# Side-chain substitutions in a minibinder against a Halomonas DUF2591 protein

The target is a DUF2591 domain-containing protein from Halomonas, possibly a single domain of it.

Target sequence: MRVRELEGAALDWAVAQVTGIELDIIGMPNGAQHIGLKGRTSDGWPDVYSPSTDWSQGGPLIEQHLIELHTHTGQQYGEHERWYAVCPVSATGARCSLGPTPLVAAMRALVFAKLGAEIDLPEGLK

Starting binder sequence: RLERLTVETIIPNNPQLIADMARRNARYIRRPMPGAERLRVTATVERLPDDEVLLRVTGRALSPGEN

Modelled complex:
Amino acid sequence: MRVRELEGAALDWAVAQVTGIELDIIGMPNGAQHIGLKGRTSDGWPDVYSPSTDWSQGGPLIEQHLIELHTHTGQQYGEHERWYAVCPVSATGARCSLGPTPLVAAMRALVFAKLGAEIDLPEGLK
Amino acid sequence: RLERLTVETIIPNNPQLIADMARRNARYIRRPMPGAERLRVTATVERLPDDEVLLRVTGRALSPGEN
Repeated sequence: MRVRELEGAALDWAVAQVTGIELDIIGMPNGAQHIGLKGRTSDGWPDVYSPSTDWSQGGPLIEQHLIELHTHTGQQYGEHERWYAVCPVSATGARCSLGPTPLVAAMRALVFAKLGAEIDLPEGLK
Repeated sequence: RLERLTVETIIPNNPQLIADMARRNARYIRRPMPGAERLRVTATVERLPDDEVLLRVTGRALSPGEN
């Protein structure tokens, strides 16, 4: 799977590979797939891991990894290229990704920086 | 002292987008290299499958006396 195309639960799972958080893959009643923190529940339901859509989860990662965010304001950009993010890899390198929201761009940049351009997804997330 | 920084981006093969990202990545490079008043910034494009490119923008600090 190309990292620049990751979204939703697939992107959130990829972020967890970077951060080392243990997860379970969860099917939701509405047909959407989410990933839950392993062994964590609230009101009998698994706590959802969604750094690419939840600022309270993604914001700390942006701060921790010194991710820079910018918008594209030119007419030549579509909605899915509205934002870009740059994540440091090392003292001499950084990687940049685009996305439709700041969190998606930031999390793609983080995954690209730490895991590369392509990753293998679990069967449940394909 | 930091002598070199490379920013990589994977984007569609769109000349306007490539140029814009090269400019933005060059600006990013200048921030961590504040003592390098003399920089050489280069951009390279590597073709990828599905009409995408890998854009690499590299800034290198020039040595004293280097042109």

All structures and binding outcomes here come from computational prediction, and none has been measured experimentally.

## Q16N

Q16N leaves predicted binding unchanged. In the binder's first helix, Q16 rests against target loop residue Q76, while the shorter asparagine finds no lasting partner. That contact appears dispensable, and the starting design stays.

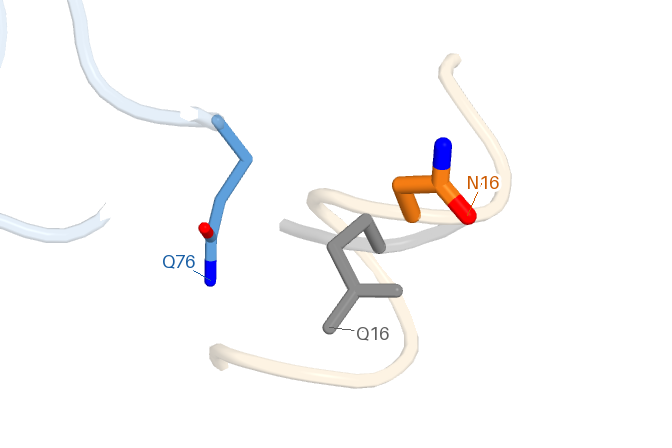
Q16N beside target Q76, with the old side chain gray, the new one orange and target residues blue. Dashes in these pictures mark polar contacts in a single prediction; a bond that most other predictions lack is treated as absent in the text.

## R4M/R27Q

The R4M/R27Q candidate ranks level with the start and is set aside. Position 4, in the binder's first strand, only grazes target A91 and T92 as either residue, and helix position 27 stays clear of the target. Elsewhere, binder D20 gains a hydrogen bond to target Q76, while binder I11 and L17 leave target L98.

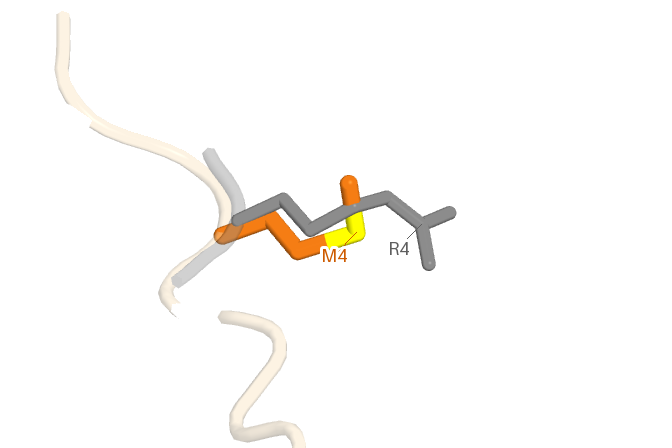
Close-up of R4M, with no target residue near enough to be drawn.

## R24N

R24N gives a predicted gain and becomes the best design so far. From the binder's helix, R24 lies against target H72 and Y84 and hydrogen-bonds to the backbone of target T71. Asparagine keeps only the Y84 contact.

The backbone of binder Q16 and L17 now hydrogen-bonds to target Y77, and binder E52 lies against target R2, although I11 and L17 lose target L98. A compact, neutral side chain may let the helix settle more comfortably than a long, charged one does.

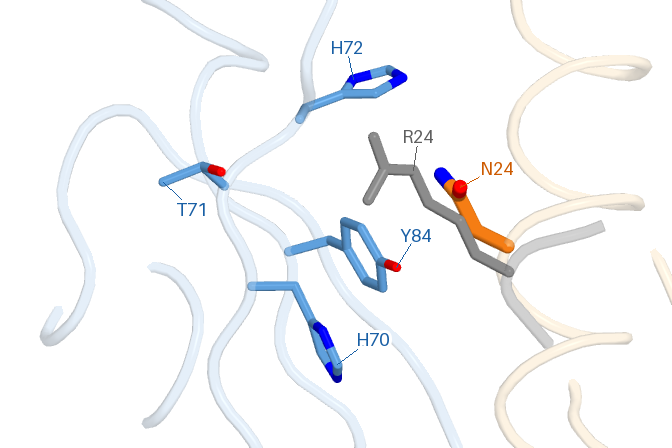
R24N with target H70, T71, H72 and Y84.

## D20K

With D20K, the modelled interaction is no stronger or weaker, so aspartate stays. This binder helix residue hydrogen-bonds to target Q76 and Y77. Lysine still leans on Y77 but loses those bonds, and the backbone bonds from binder Q16 and L17 also go. This polar network seems to contribute little overall.

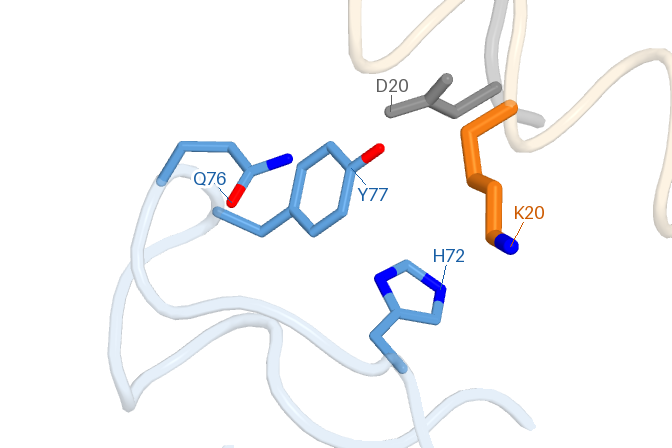
D20K with target H72, Q76 and Y77.

## N25L

N25L brings no predicted change and is not kept. Asparagine in the binder's helix hardly reaches target strand residue C96, whereas leucine sits against it, and binder T9 gains a hydrogen bond to the C96 backbone. The contacts do not explain why this closer, hydrophobic fit earns nothing.

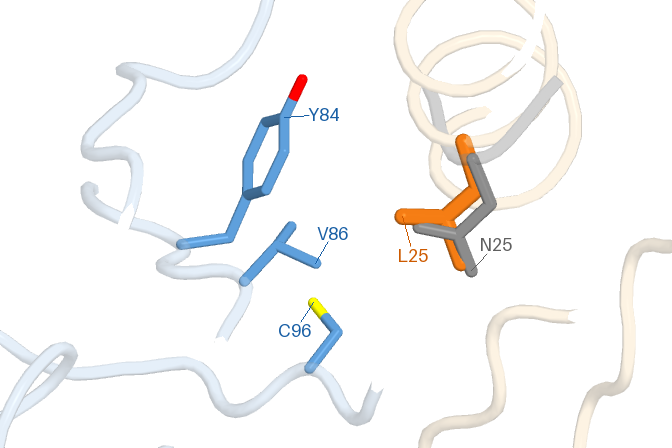
N25L with target Y84, V86 and C96.

## V7L

V7L causes a large predicted loss, and valine is retained. Binder V7 rests on target A94, between T6 and E8, the binder residues whose backbones pair with the target. Leucine only skims target V86, A94 and C96. The binder's helix shifts its contacts too: D20 leans on target Q76, but N24 leaves target Y84 and the backbone bonds to target Y77 disappear.

Valine's short, beta-branched side chain suits a strand. The longer leucine probably fits this space poorly and disturbs the neighbouring helix.

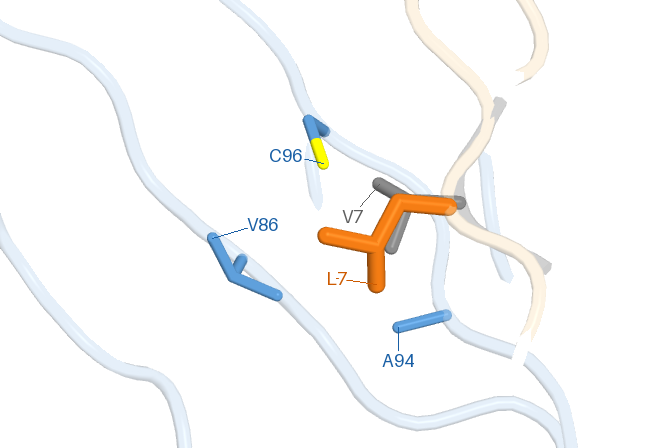
V7L with target V86, A94 and C96.

## R4E/N25L

R4E/N25L ranks alongside the best design so far, which stands. Glutamate at binder position 4 just brushes target T92, and L25 again meets target C96. Binder I11 regains target L98 as the backbone bonds to target Y77 lapse. Since N25L alone is also neutral, the charge at position 4 seems unimportant.

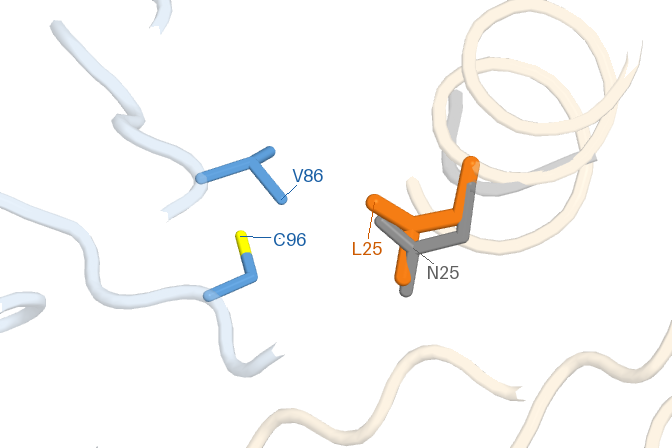
N25L, from the R4E/N25L candidate, with target V86 and C96.

## R23E/P32K

R23E/P32K is predicted to strengthen binding, and both substitutions are carried forward with R24N. Both lie in the binder's first helix. Position 23 has no stable target contact before or after. P32 has none either, but K32 forms a salt bridge with target strand residue E68, already the partner of binder R31. Binder I11 returns to target L98, and the backbone bonds to target Y77 are lost.

The added charge pairing could help, as could removing a proline from a helix or an indirect effect of E23. The substitutions are made together, so neither can take the credit.

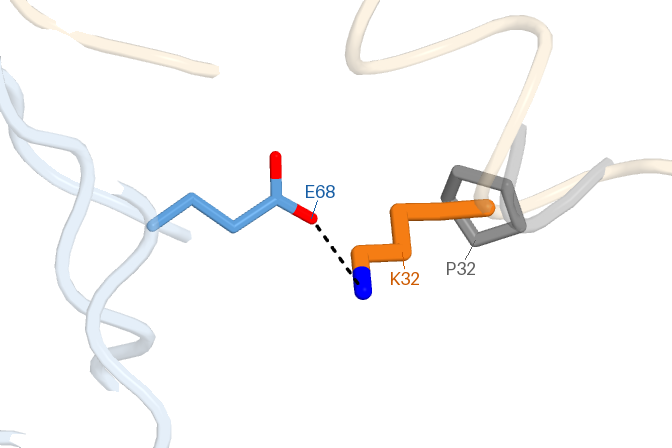
P32K, from the R23E/P32K candidate, with target E68.

## L17R

Predicted binding holds steady with L17R, which is not adopted. Arginine preserves this binder helix position's contact with target Y77 and adds a salt bridge to target E81, while binder R31 hydrogen-bonds to target H70. However, binder I11 and P12 release target L98 and R4, respectively, perhaps cancelling any benefit.

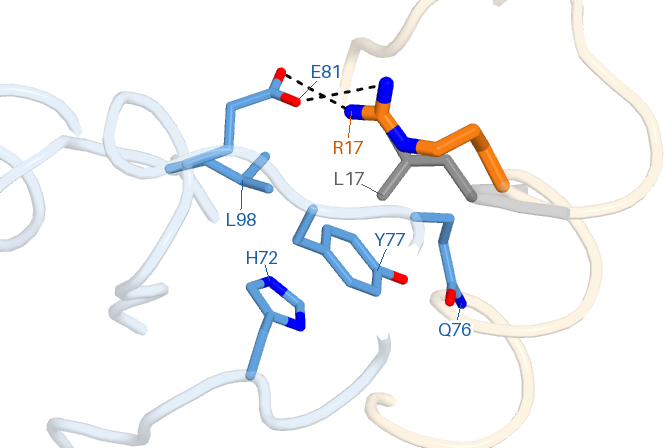
L17R with target H72, Q76, Y77, E81 and L98.

## R31F

R31F makes no difference to the ranking, so arginine remains. Phenylalanine in the binder's helix lies against target E68 but cannot form a salt bridge. The ring may compensate, or binder K32 may supply enough positive charge there.

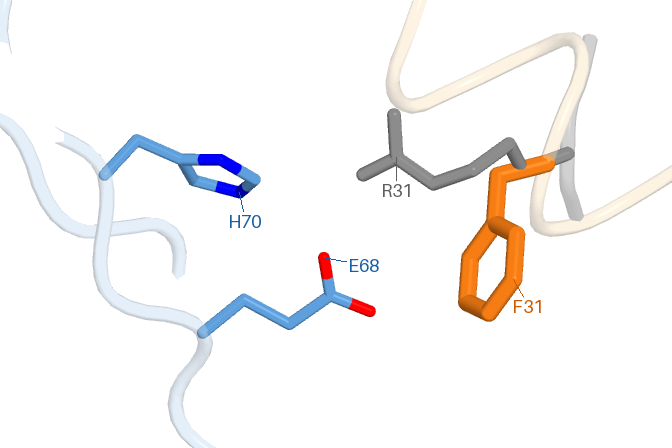
R31F with target E68 and H70.

## L5F/E8Y

L5F/E8Y yields neither a predicted gain nor a loss, and both substitutions are dropped. In the binder's first strand, F5 extends leucine's contact with target T92 and G93 to A91 and A94. Y8 preserves the backbone pairing with target A94 and C96, and exchanges a salt bridge to target R95 for contact with R95 and F112.

Binder I10 and M21 also reach target R2 and H72, respectively. Against this, binder K32 loses its bridge to target E68 and binder D50 nears the like-charged target E5, which may offset the wider coverage.

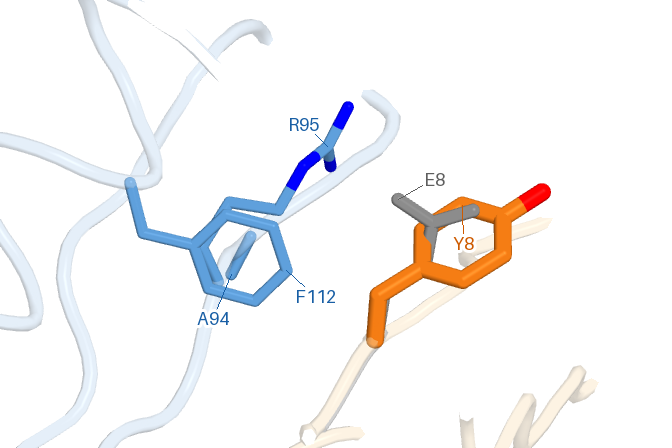
E8Y, from the L5F/E8Y candidate, with target A94, R95 and F112.

## E52V

After E52V, the modelled interaction is about as strong as before, and glutamate stays. In the binder's third strand, E52 forms salt bridges with target R2 and R4 but also sits near the acidic target E5. Valine removes attraction and repulsion together, possibly an even trade. It still touches target R4, and the backbone of binder P49 gains a hydrogen bond to target R2.

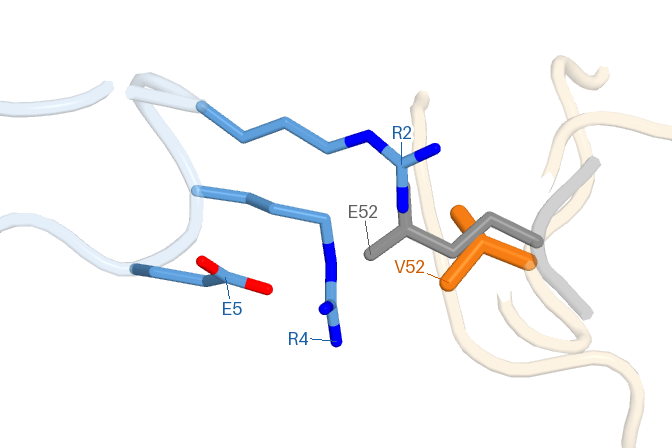
E52V with target R2, R4 and E5.

## I10V

The I10V candidate ties with the best design so far and does not replace it. Either beta-branched residue in the binder's first strand contacts target R4 and F112, so isoleucine's extra carbon appears unnecessary. Binder M21 picks up target H72, to no evident effect.

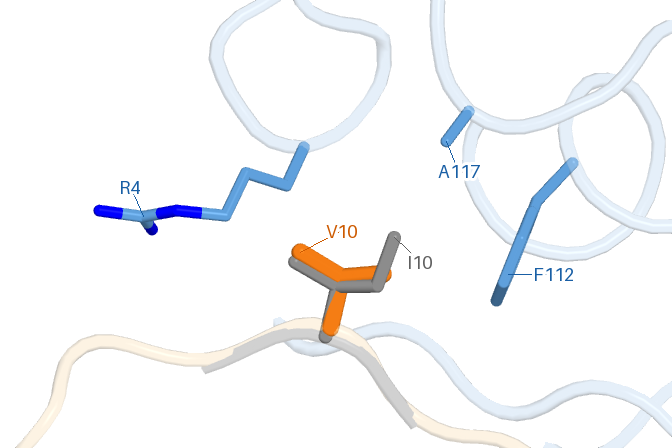
I10V with target R4, F112 and A117.

## L17F

L17F has no appreciable effect on predicted binding, and leucine is kept. The ring spreads from the binder's helix across target Y77, E81 and L98, where leucine meets only Y77. As with L17R, binder I11 and P12 lose their target contacts, suggesting that a larger residue here gains ground at the expense of that nearby segment.

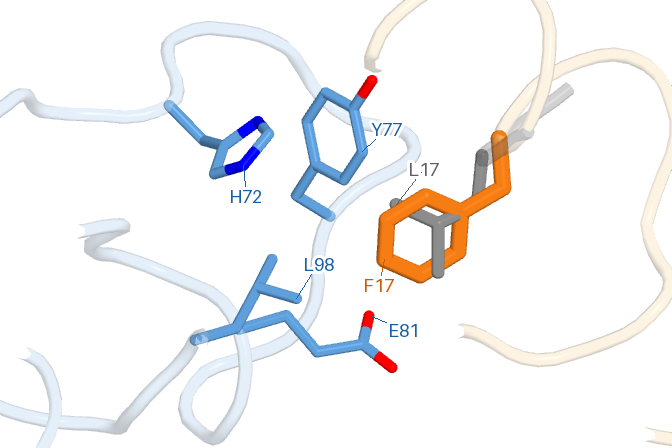
L17F with target H72, Y77, E81 and L98.

## E8Y

On its own, E8Y leaves the ranking where it is and is not carried forward. The binder strand again keeps its backbone bonds to target A94 and C96. Tyrosine lies against target R95 and F112, and binder I10 reaches target R2. Aromatic contact seems to stand in adequately for the salt bridge to R95.

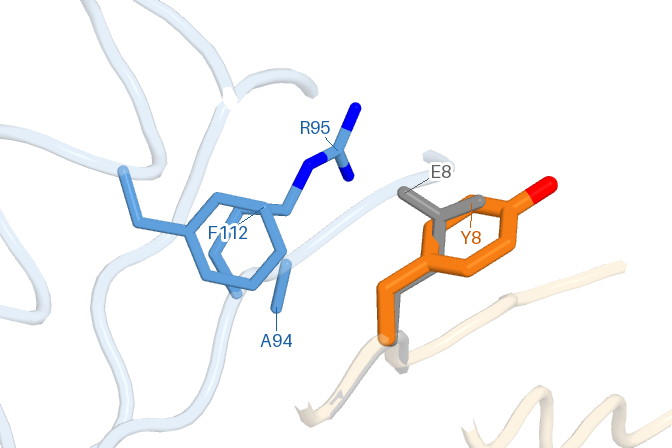
E8Y with target A94, R95 and F112.

## L2F/D50T

For L2F/D50T, predicted binding is unchanged, and the best design so far stands. Both positions are in binder loops. F2 settles against target A91, which leucine only grazes, while T50 gives up aspartate's salt bridge to target R2 and scarcely reaches it. The effects may both be small, or they may cancel.

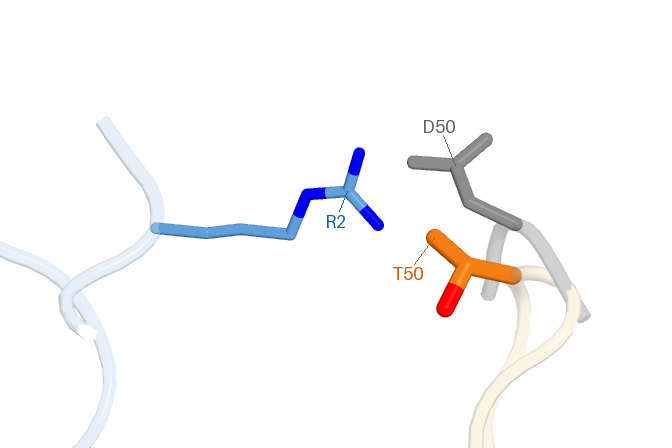
D50T, from the L2F/D50T candidate, with target R2.

## The resulting design

The best design overall carries R23E/R24N/P32K. It ranks far better than the start, and its interface is predicted with confidence.

Final binder sequence: RLERLTVETIIPNNPQLIADMAENNARYIRRKMPGAERLRVTATVERLPDDEVLLRVTGRALSPGEN

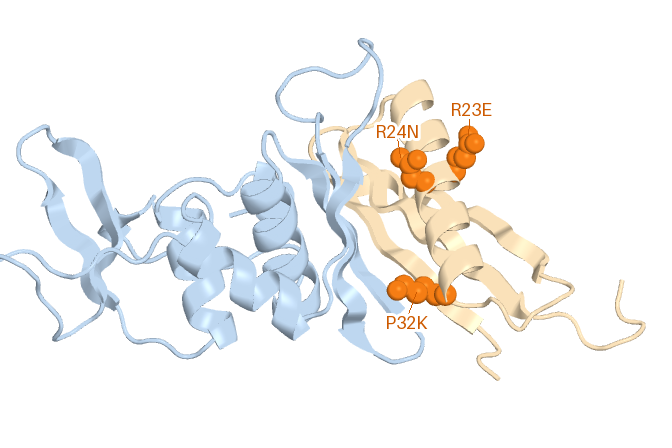
The final complex, with the target pale blue, the binder pale orange and the side chains that differ from the start as orange spheres.

## What this target wants from a binder

The predictions favor a binder strand whose backbone, at T6 and E8, pairs with target T92, A94 and C96. Position 7 is best left as the compact valine over target A94, and leucine is the substitution to avoid. Position 8 accepts glutamate or tyrosine beside target R95, and position 10 accepts isoleucine or valine against target R4 and F112.

Alongside the strand, the modelled binder helix covers target Y77 with L17 and D20, target Y84 and L98 with M21, and target E68, V86 and A94 with Y28. Binder M21 and Y28 are never varied, so their importance is inferred from contacts alone. Position 24, facing target Y84, favors small, neutral asparagine over arginine. E23 and K32 are favored as a pair, with the lysine facing target E68.

Binder D50 and E52 complement target R2 and R4, but no salt bridge that is removed proves essential in the predictions. Larger side chains at binder positions 2, 5, 17 and 25 add contacts without a predicted gain in the candidates tried, so extra bulk alone is a poor reason to prefer a design.